# Side-chain substitutions in an antibody Fv against a Marinomonas RCK domain protein

The target was an RCK N-terminal domain-containing protein from Marinomonas.

Target sequence: MNWLRKIGEQWFLKSKSLPKIIIVGIDTHCYQLAQTLIEHKDAEVVAFIDDEPWTNRTELLGAKVHYPSDMAALVTRKQVRLIIDFDTSEQVPESIQQELQSLPVEQIVLSHAMPQPLTCWRTQILEQLK

Starting Fv, with heavy and light chains each numbered sequentially: VH: QVQLQESGPGLVKPSETLSLTCTVSGFDIGEGKWHWVRQAPGKGLEWLGVILGIGLTNYNTPFTSRLTISVDTSKNQFSLKLSSVTAADTAVYYCARAVEGALAHWGQGTLVTVSS VL: EIVLTQSPDFQSVTPKEKVTITCRASQSVGNNLHWYQQKPDQSPKLLIKHASTLESGIPSRFSGSGSGTDFTLTINSLEAEDAATYYCQQSASSIRTFGQGTKLEIK

This is the structural model for those sequences.
């Protein structure tokens, strides 16, 4: 009964581990997006990125806030699949962007200029994670 | 483009509470880092504190007991309240938006005088 | 608290000359040091972010350098409109601080 076992293996693999992501920013939209992804079990948020010293290493939705300079290490250590950023964000310095370009990680830049942005953002992220 | 504008009473009596509002246009306040800075007449700039759109605050040490910064996302405004004011609190008060730690956008400033 | 000390406090300069203003931090701020220009009765204006990055719309005669504790703002070929007070500010600490300011006047 190989196709039933194959279906069961696909469900098992999907439920066994979620793709790991980093969200750049701790703004209201970042919080809401992370909450949506967590509630639907679309991904595991391993870190948020913020450059404020006083927010560093605090927890948000079960993940720690890290500096942009920590991103490369997080990507490698946690095997991050996707970095989610926004077109209004200026959080990641050019030097860090260059460092990330040498790593096997994808990055998506989301736009605020759309109706029902949370739904549209989630759709784009799910497409990128496939 | 982001525009910030301070508003509030220009005169406050000693021992009372100074209250200012910064109205933000052209940008969602939930998506920014919002600062208050003041400048006494003829003096330099003094950082007061910051609030994030999600409501997290951090205050300069001398002001931790007197300063409250709050955000009203429905009005796209953030505010400052400074209690128990004295003549030493006479200053021009600025609101500003930070980008990567730099204060990139500033309001025009509003003078608040503490006098009997 | 990170103290920022600017030098000089005041300088009177001739147009077209090169002007150098320094900012020294009491402890390392990395590149988290920013420069502002404030003209009389105006709000401060961001000139240089992260020690050396020129803000959009700022004339190229302005430049910044340094890292850690020692920073320099340079105005190459000063113009009359550059008469203002200049401030450095650090964002490395949870508690932000400004330098005391450097006032430039035109002779």
């Amino acid at each position: 009964m190989n196709w039933l076992r194959k279906i069961g293996e696909q469900w098992f693999l999907k439920s066994k581990s979620l793709p790991k992501i980093i969200i750049v920013g701790i703004d209201t939209h970042c919080y809401q997006l992370a909450q949506t992804l967590i509630e639907h079990k679309d991904a595991e948020v391993v870190a948020f990125i913020d450059d404020e010293p006083w927010t560093n290493r605090t927890e948000l939705l079960g993940a720690k806030v890290h500096y942009p300079s920590d991103m490369a290490a997080l990507v490698t250590r946690k095997q991050v699949r996707l970095i989610i950023d926004f077109d209004t964000s200026e959080q990641v310095p050019e030097s860090i962007q260059q460092e990330l370009q040498s790593l096997p990680v994808e990055q998506i830049v989301l736009s605020h200029a759309m109706p029902q942005p949370l739904t549209c953002w989630r759709t784009q992220i799910l497409e990128q994670l496939k | 483009q982001v525009q910030l504008q301070e508003s509030g009473p220009g005169l406050v009596k000693p021992s009372e509470t100074l209250s200012l509002t910064c109205t933000v246009s052209g940008f969602d306040i939930g998506e920014g880092k919002w600062h208050w800075v003041r400048q006494a007449p003829g003096k330099g700039l003094e950082w007061l504190g910051v609030i994030l759109g999600i409501g997290l605050t951090n205050y300069n040490t001398p002001f931790t007991s007197r300063l409250t910064i709050s955000v009203d996302t429905s009005k796209n405004q953030f505010s400052l309240k400074l209690s128990s004011v004295t003549a030493a609190d006479t200053a021009v008060y600025y609101c500003a938006r930070a980008v990567e730690g730099a204060l990139a956008h500033w309001g025009q400033g509003t003078l608040v005088t503490v006098s009997s | 608290e990170i103290v920022l000390t600017q030098s000089p406090d005041f300088q009177s300069v001739t147009p077209k000359e090169k002007v150098t203003i320094t900012c020294r931090a009491s402890q390392s701020v990395g590149n988290n040091l920013h420069w502002y220009q404030q003209k009389p009765d105006q709000s401060p204006k961001l000139l240089i972010k992260h020690a050396s990055t020129l803000e959009s719309g700022i004339p190229s005669r302005f430049s910044g350098s340094g890292s850690g504790t020692d920073f320099t703002l340079t105005i190459n070929s000063l113009e009359a409109e550059d008469a203002a007070t200049y401030y450095c500010q650090q964002s490395a600490s949870s508690i932000r601080t400004f330098g005391q300011g450097t006032k430039l006047e035109i002779k």

All structures and binding outcomes described here were computed, not measured.

## 1. Heavy G30N

Heavy G30N, in CDR-H1, was predicted to bind more weakly than the starting design, which remained the parent. The glycine had used its backbone to hydrogen-bond with target T28. The asparagine could not be placed reliably, so the cause is uncertain, but this part of the loop may have little room for a side chain.

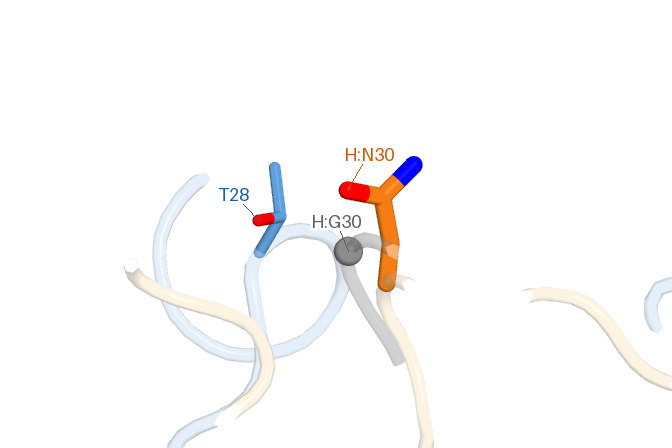
Heavy G30N beside target T28, with the old residue in gray, the new one in orange and the target in blue. Dashes in these pictures mark polar contacts in a single prediction; the discussion ignores those that don't recur across predictions.

## 2. Heavy L52W

Predicted binding was much weaker with heavy L52W. This CDR-H2 leucine lay against target I26 and W54, both hydrophobic. The model gave no dependable arrangement for the tryptophan, though its large, rigid rings plausibly overfilled a space that suited leucine.

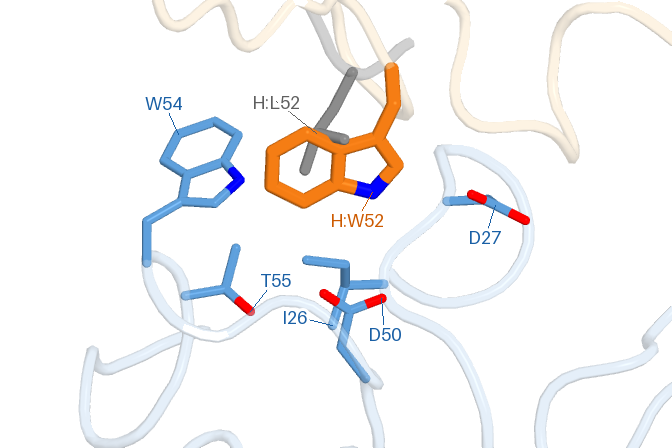
Heavy L52W with target I26, D27, D50, W54 and T55.

## 3. Light R96W

Light R96W, in CDR-L3, gave a far better predicted binder and became the parent. The arginine had formed a salt bridge with target E52, whereas the tryptophan only grazed that residue.

Contacts also shifted elsewhere. Heavy I54 gained packing against target Y31 and L60, and heavy L56 reached target T58. Meanwhile, heavy K33 lost its salt bridge to target D51, and heavy E31 and E100 stopped packing against target D27 and E90, respectively. The tryptophan's own contact does not explain the gain. It may have let the Fv settle with CDR-H2 closer to a hydrophobic patch.

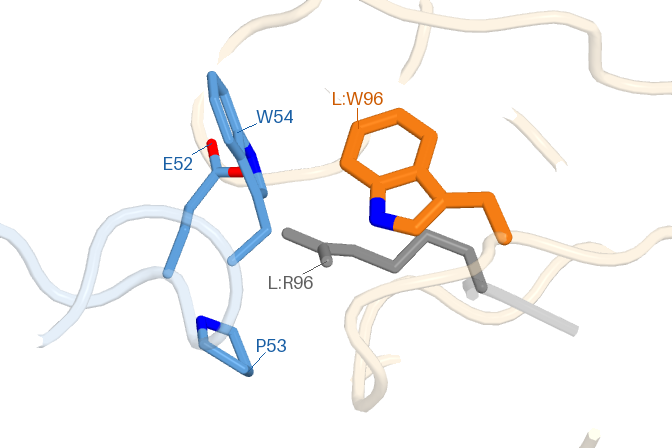
Light R96W with target E52, P53 and W54.

## 4. Heavy I54A

Heavy I54A was predicted to be severely damaging. In the parent, this CDR-H2 isoleucine nestled among target I26, Y31 and L60. No reliable placement emerged for alanine, but a lone methyl group would probably leave much of that hydrophobic patch uncovered.

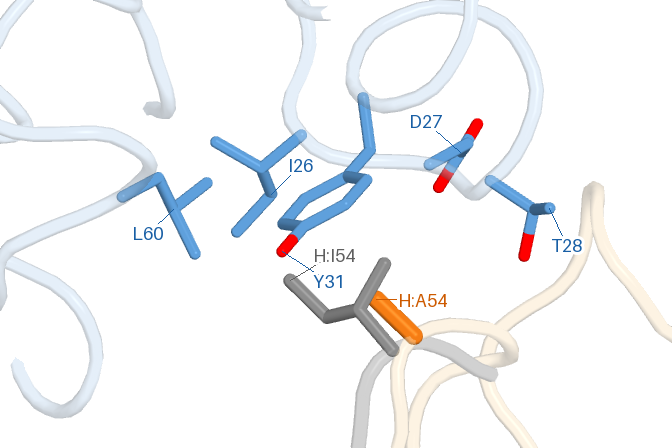
Heavy I54A with target I26, Y31 and L60.

## 5. Heavy I54L

The modelled interaction got weaker with heavy I54L. Leucine kept the contacts with target Y31 and L60 but exchanged I26 for T28. Heavy K33 regained its salt bridge to target D51, while light S94 lost its hydrogen bond to the backbone of target W54. Leucine and isoleucine differ only in where they branch, which suggests that shape mattered here as well as hydrophobicity.

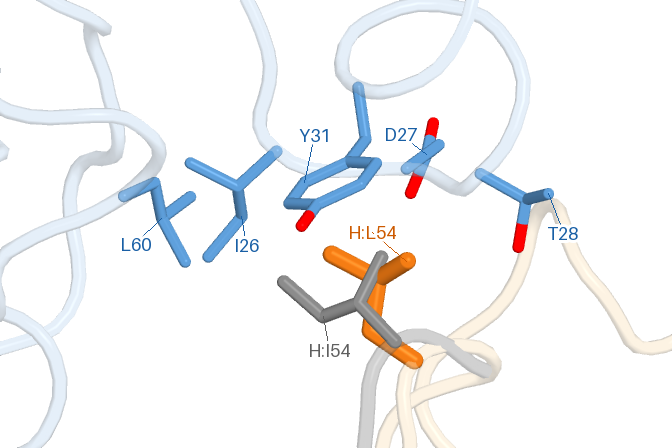
Heavy I54L among target I26, T28, Y31 and L60.

## 6. Heavy I54R

Heavy I54R was a much poorer predicted binder. Arginine hydrogen-bonded to the backbone of target I26 and lay along T28, Y31 and L60. Heavy E31 gained a hydrogen bond to the backbone of target H29 and heavy E100 met target E90, but heavy L56 lost target T58. The added contacts probably could not repay the cost of putting a charge on a largely nonpolar surface.

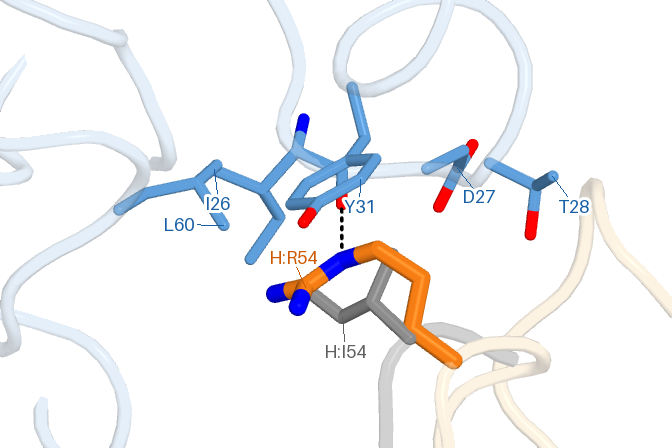
Heavy I54R with target I26, T28, Y31 and L60.

## 7. Heavy K33H

Heavy K33H, in CDR-H1, weakened predicted binding. The parent's lysine formed salt bridges with target D50 and E52, while histidine only brushed D27 and E52. Light S94 also lost its hydrogen bond to target W54. Being shorter and mostly uncharged at neutral pH, histidine likely lacked both the reach and the charge for this acidic patch.

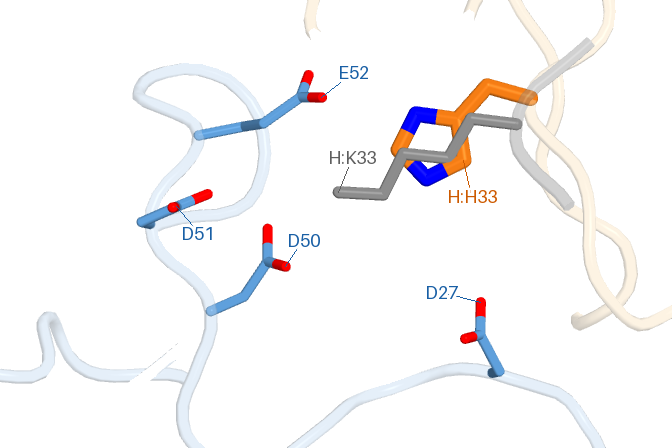
Heavy K33H with target D27, D50, D51 and E52.

## 8. Light S94R

Light S94R was predicted to be tolerated, with no clear change, so the parent was kept. The CDR-L3 serine had touched target W54 and hydrogen-bonded to its backbone. Arginine kept only the packing, suggesting that the bond was dispensable or that the longer side chain made up for it.

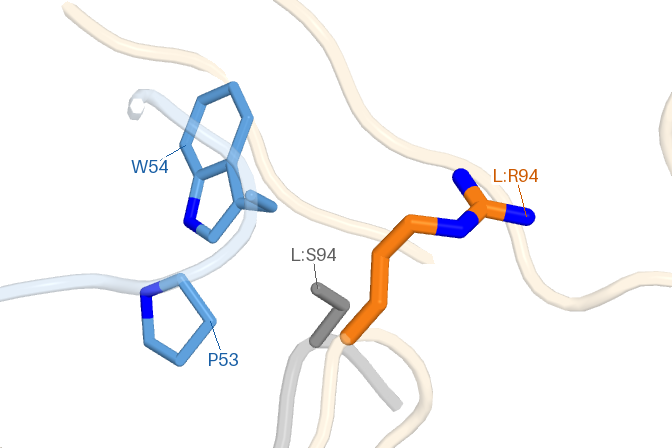
Light S94R beside target P53 and W54.

## 9. Heavy I54T

With heavy I54T, the Fv was predicted to bind far more weakly. Packing against target I26, Y31 and L60 gave way to glancing contact with I26, D27 and T28, and heavy L56 lost target T58. Threonine branches as isoleucine does but is smaller and polar, so branching alone was apparently not enough.

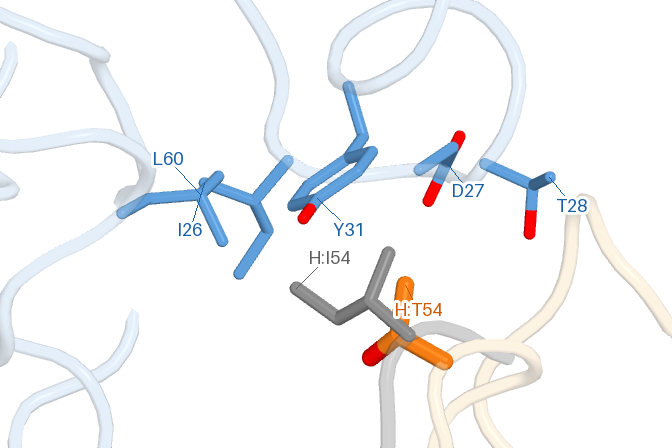
Heavy I54T with target I26, D27, T28, Y31 and L60.

## 10. Heavy L56E

Heavy L56E, in CDR-H2, made the modelled interaction much weaker. Leucine had rested against target W54 and T58, and glutamate retained only W54. Beyond the lost contact, holding a carboxylate against an aromatic ring without a charged partner was probably costly.

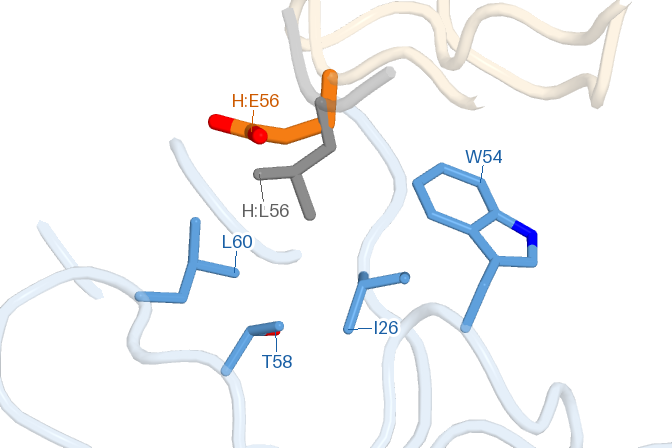
Heavy L56E with target I26, W54, T58 and L60.

## 11. Heavy E31H

The substitution heavy E31H was predicted to be damaging. This CDR-H1 glutamate touched and hydrogen-bonded to target H29, but sat near the like charge of target D27. Histidine kept both interactions with H29 and replaced the repulsion with a hydrogen bond to D27. These contacts look favorable and do not account for the result.

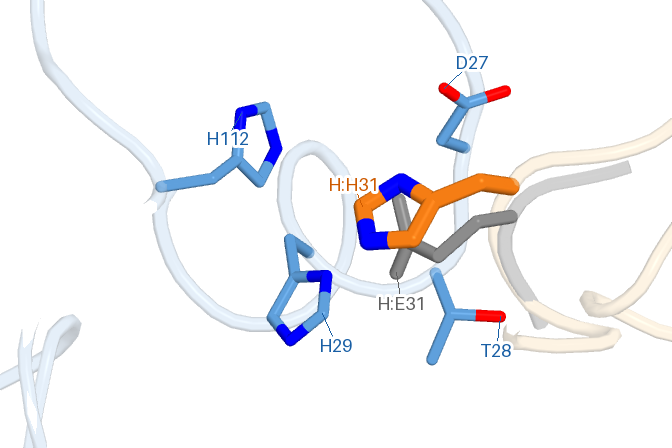
Heavy E31H beside target D27 and H29.

## 12. Heavy E31L

Heavy E31L was predicted to bind more tightly and joined light R96W in the parent. Leucine gave up the hydrogen bond to target H29, removed the negative charge near D27, and packed against D27, H29 and H112. Since histidine had also removed that charge, the benefit more likely came from fitting a nonpolar side chain against these residues. The faces of histidine rings can be good packing surfaces.

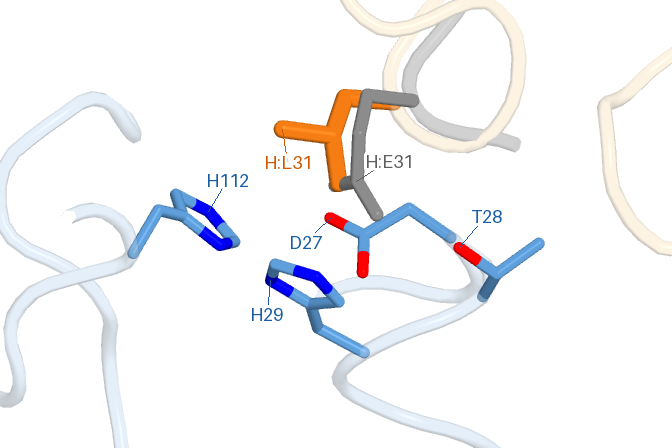
Heavy E31L with target D27, H29 and H112.

## 13. Heavy L31N

Heavy L31N left predicted binding far weaker than in the new parent, so leucine stayed. Asparagine touched target D27 and hydrogen-bonded to H29, but lost the packing against H29 and H112. As with glutamate and histidine, hydrogen bonding seemed to be worth less here than nonpolar contact.

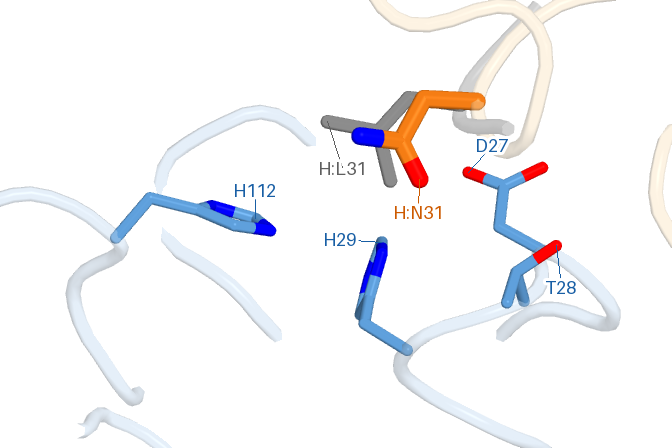
Heavy L31N with target D27, H29 and H112.

## 14. Heavy G101R

Heavy G101R, in CDR-H3, was predicted to be advantageous and was carried forward. The glycine had made no consistent contact with the target. Arginine formed a salt bridge with target D51, hydrogen-bonded to its backbone, and lay against D51 and E52. Heavy I54 also picked up target D27. A long, positive side chain appears to have reached a part of the acidic patch that the parent had left unused.

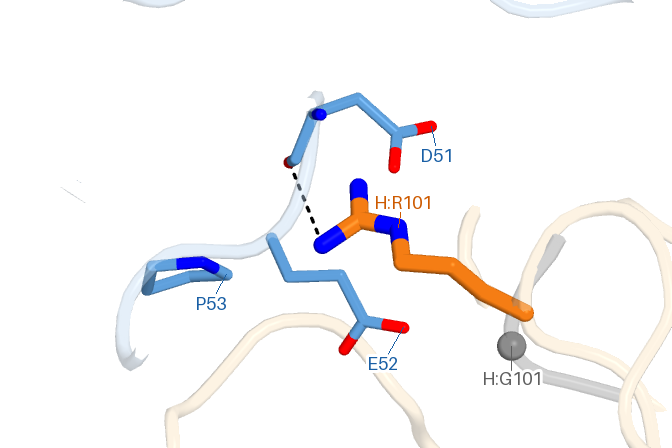
Heavy G101R with target D51, E52 and P53.

## 15. Light S94K

Predicted binding was essentially unchanged by light S94K, and serine was retained. Lysine lost the hydrogen bond to the backbone of target W54 but packed against both P53 and W54. Together with the arginine variant, this suggests a permissive position where positive charge added little.

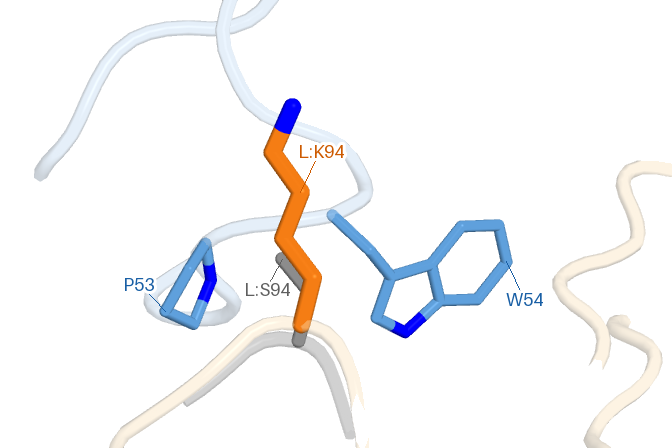
Light S94K beside target P53 and W54.

## 16. Heavy G30V

Heavy G30V was a poorer predicted binder and was not kept. Valine preserved the backbone hydrogen bonding to target T28 and added packing against it, but heavy I54 lost target I26 and D27. As may have happened with asparagine, a side chain here could have disturbed how the neighboring loops sat on the target.

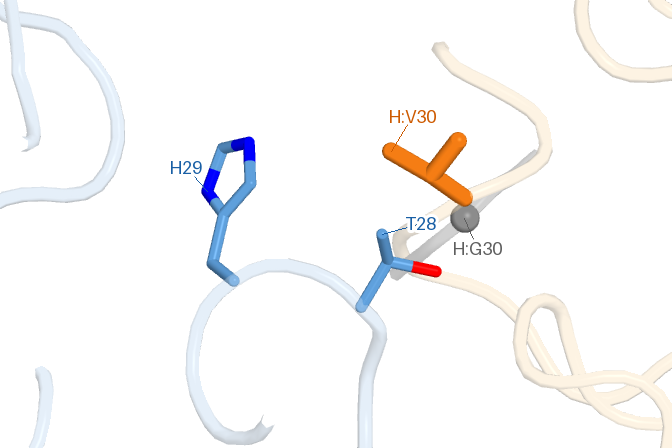
Heavy G30V beside target T28 and H29.

## The resulting design

The best design combined light R96W + heavy E31L + heavy G101R. It was predicted to bind far more tightly than the starting Fv, and its interface was modelled with confidence.

Final Fv: VH: QVQLQESGPGLVKPSETLSLTCTVSGFDIGLGKWHWVRQAPGKGLEWLGVILGIGLTNYNTPFTSRLTISVDTSKNQFSLKLSSVTAADTAVYYCARAVERALAHWGQGTLVTVSS VL: EIVLTQSPDFQSVTPKEKVTITCRASQSVGNNLHWYQQKPDQSPKLLIKHASTLESGIPSRFSGSGSGTDFTLTINSLEAEDAATYYCQQSASSIWTFGQGTKLEIK

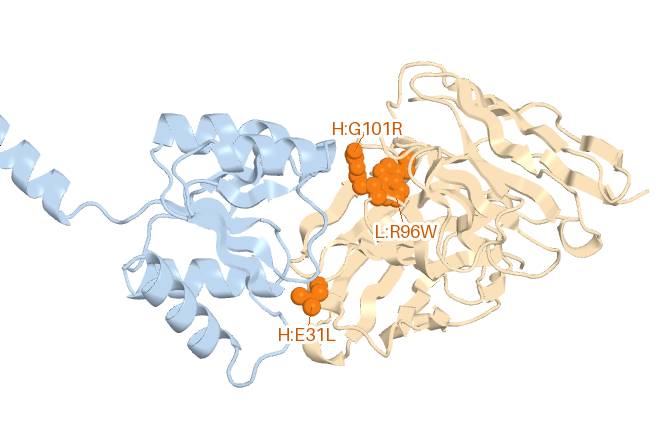
The whole final complex, with the target in pale blue, the binder in pale orange and the side chains that differ from the start as orange spheres.

## What this target wants from a binder

The predictions favor a hydrophobic CDR-H2. Heavy I54 covered the patch around target I26, Y31 and L60, and every replacement tried there fared worse, even leucine. Heavy V50, L52, L56 and N58 surrounded target W54, with leucine preferred over tryptophan at heavy 52 and over glutamate at heavy 56.

Opposite the acidic stretch, they favor long, positive side chains: heavy K33 for target D50 and E52, and heavy R101 for target D51. In CDR-H1, they also favor glycine at heavy 30, whose backbone met target T28, and leucine at heavy 31 against target D27, H29 and H112. On the light chain, tryptophan was strongly preferred to arginine at 96, probably for indirect reasons, while 94 accepted serine, arginine or lysine.

The changes to avoid, by these predictions, are a side chain at heavy 30, a polar residue at heavy 31, loss of the charge at heavy 33, extra bulk at heavy 52, a small side chain at heavy 54, and charge at heavy 54 or 56. A new hydrogen bond did not make up for disturbing well-fitted nonpolar packing.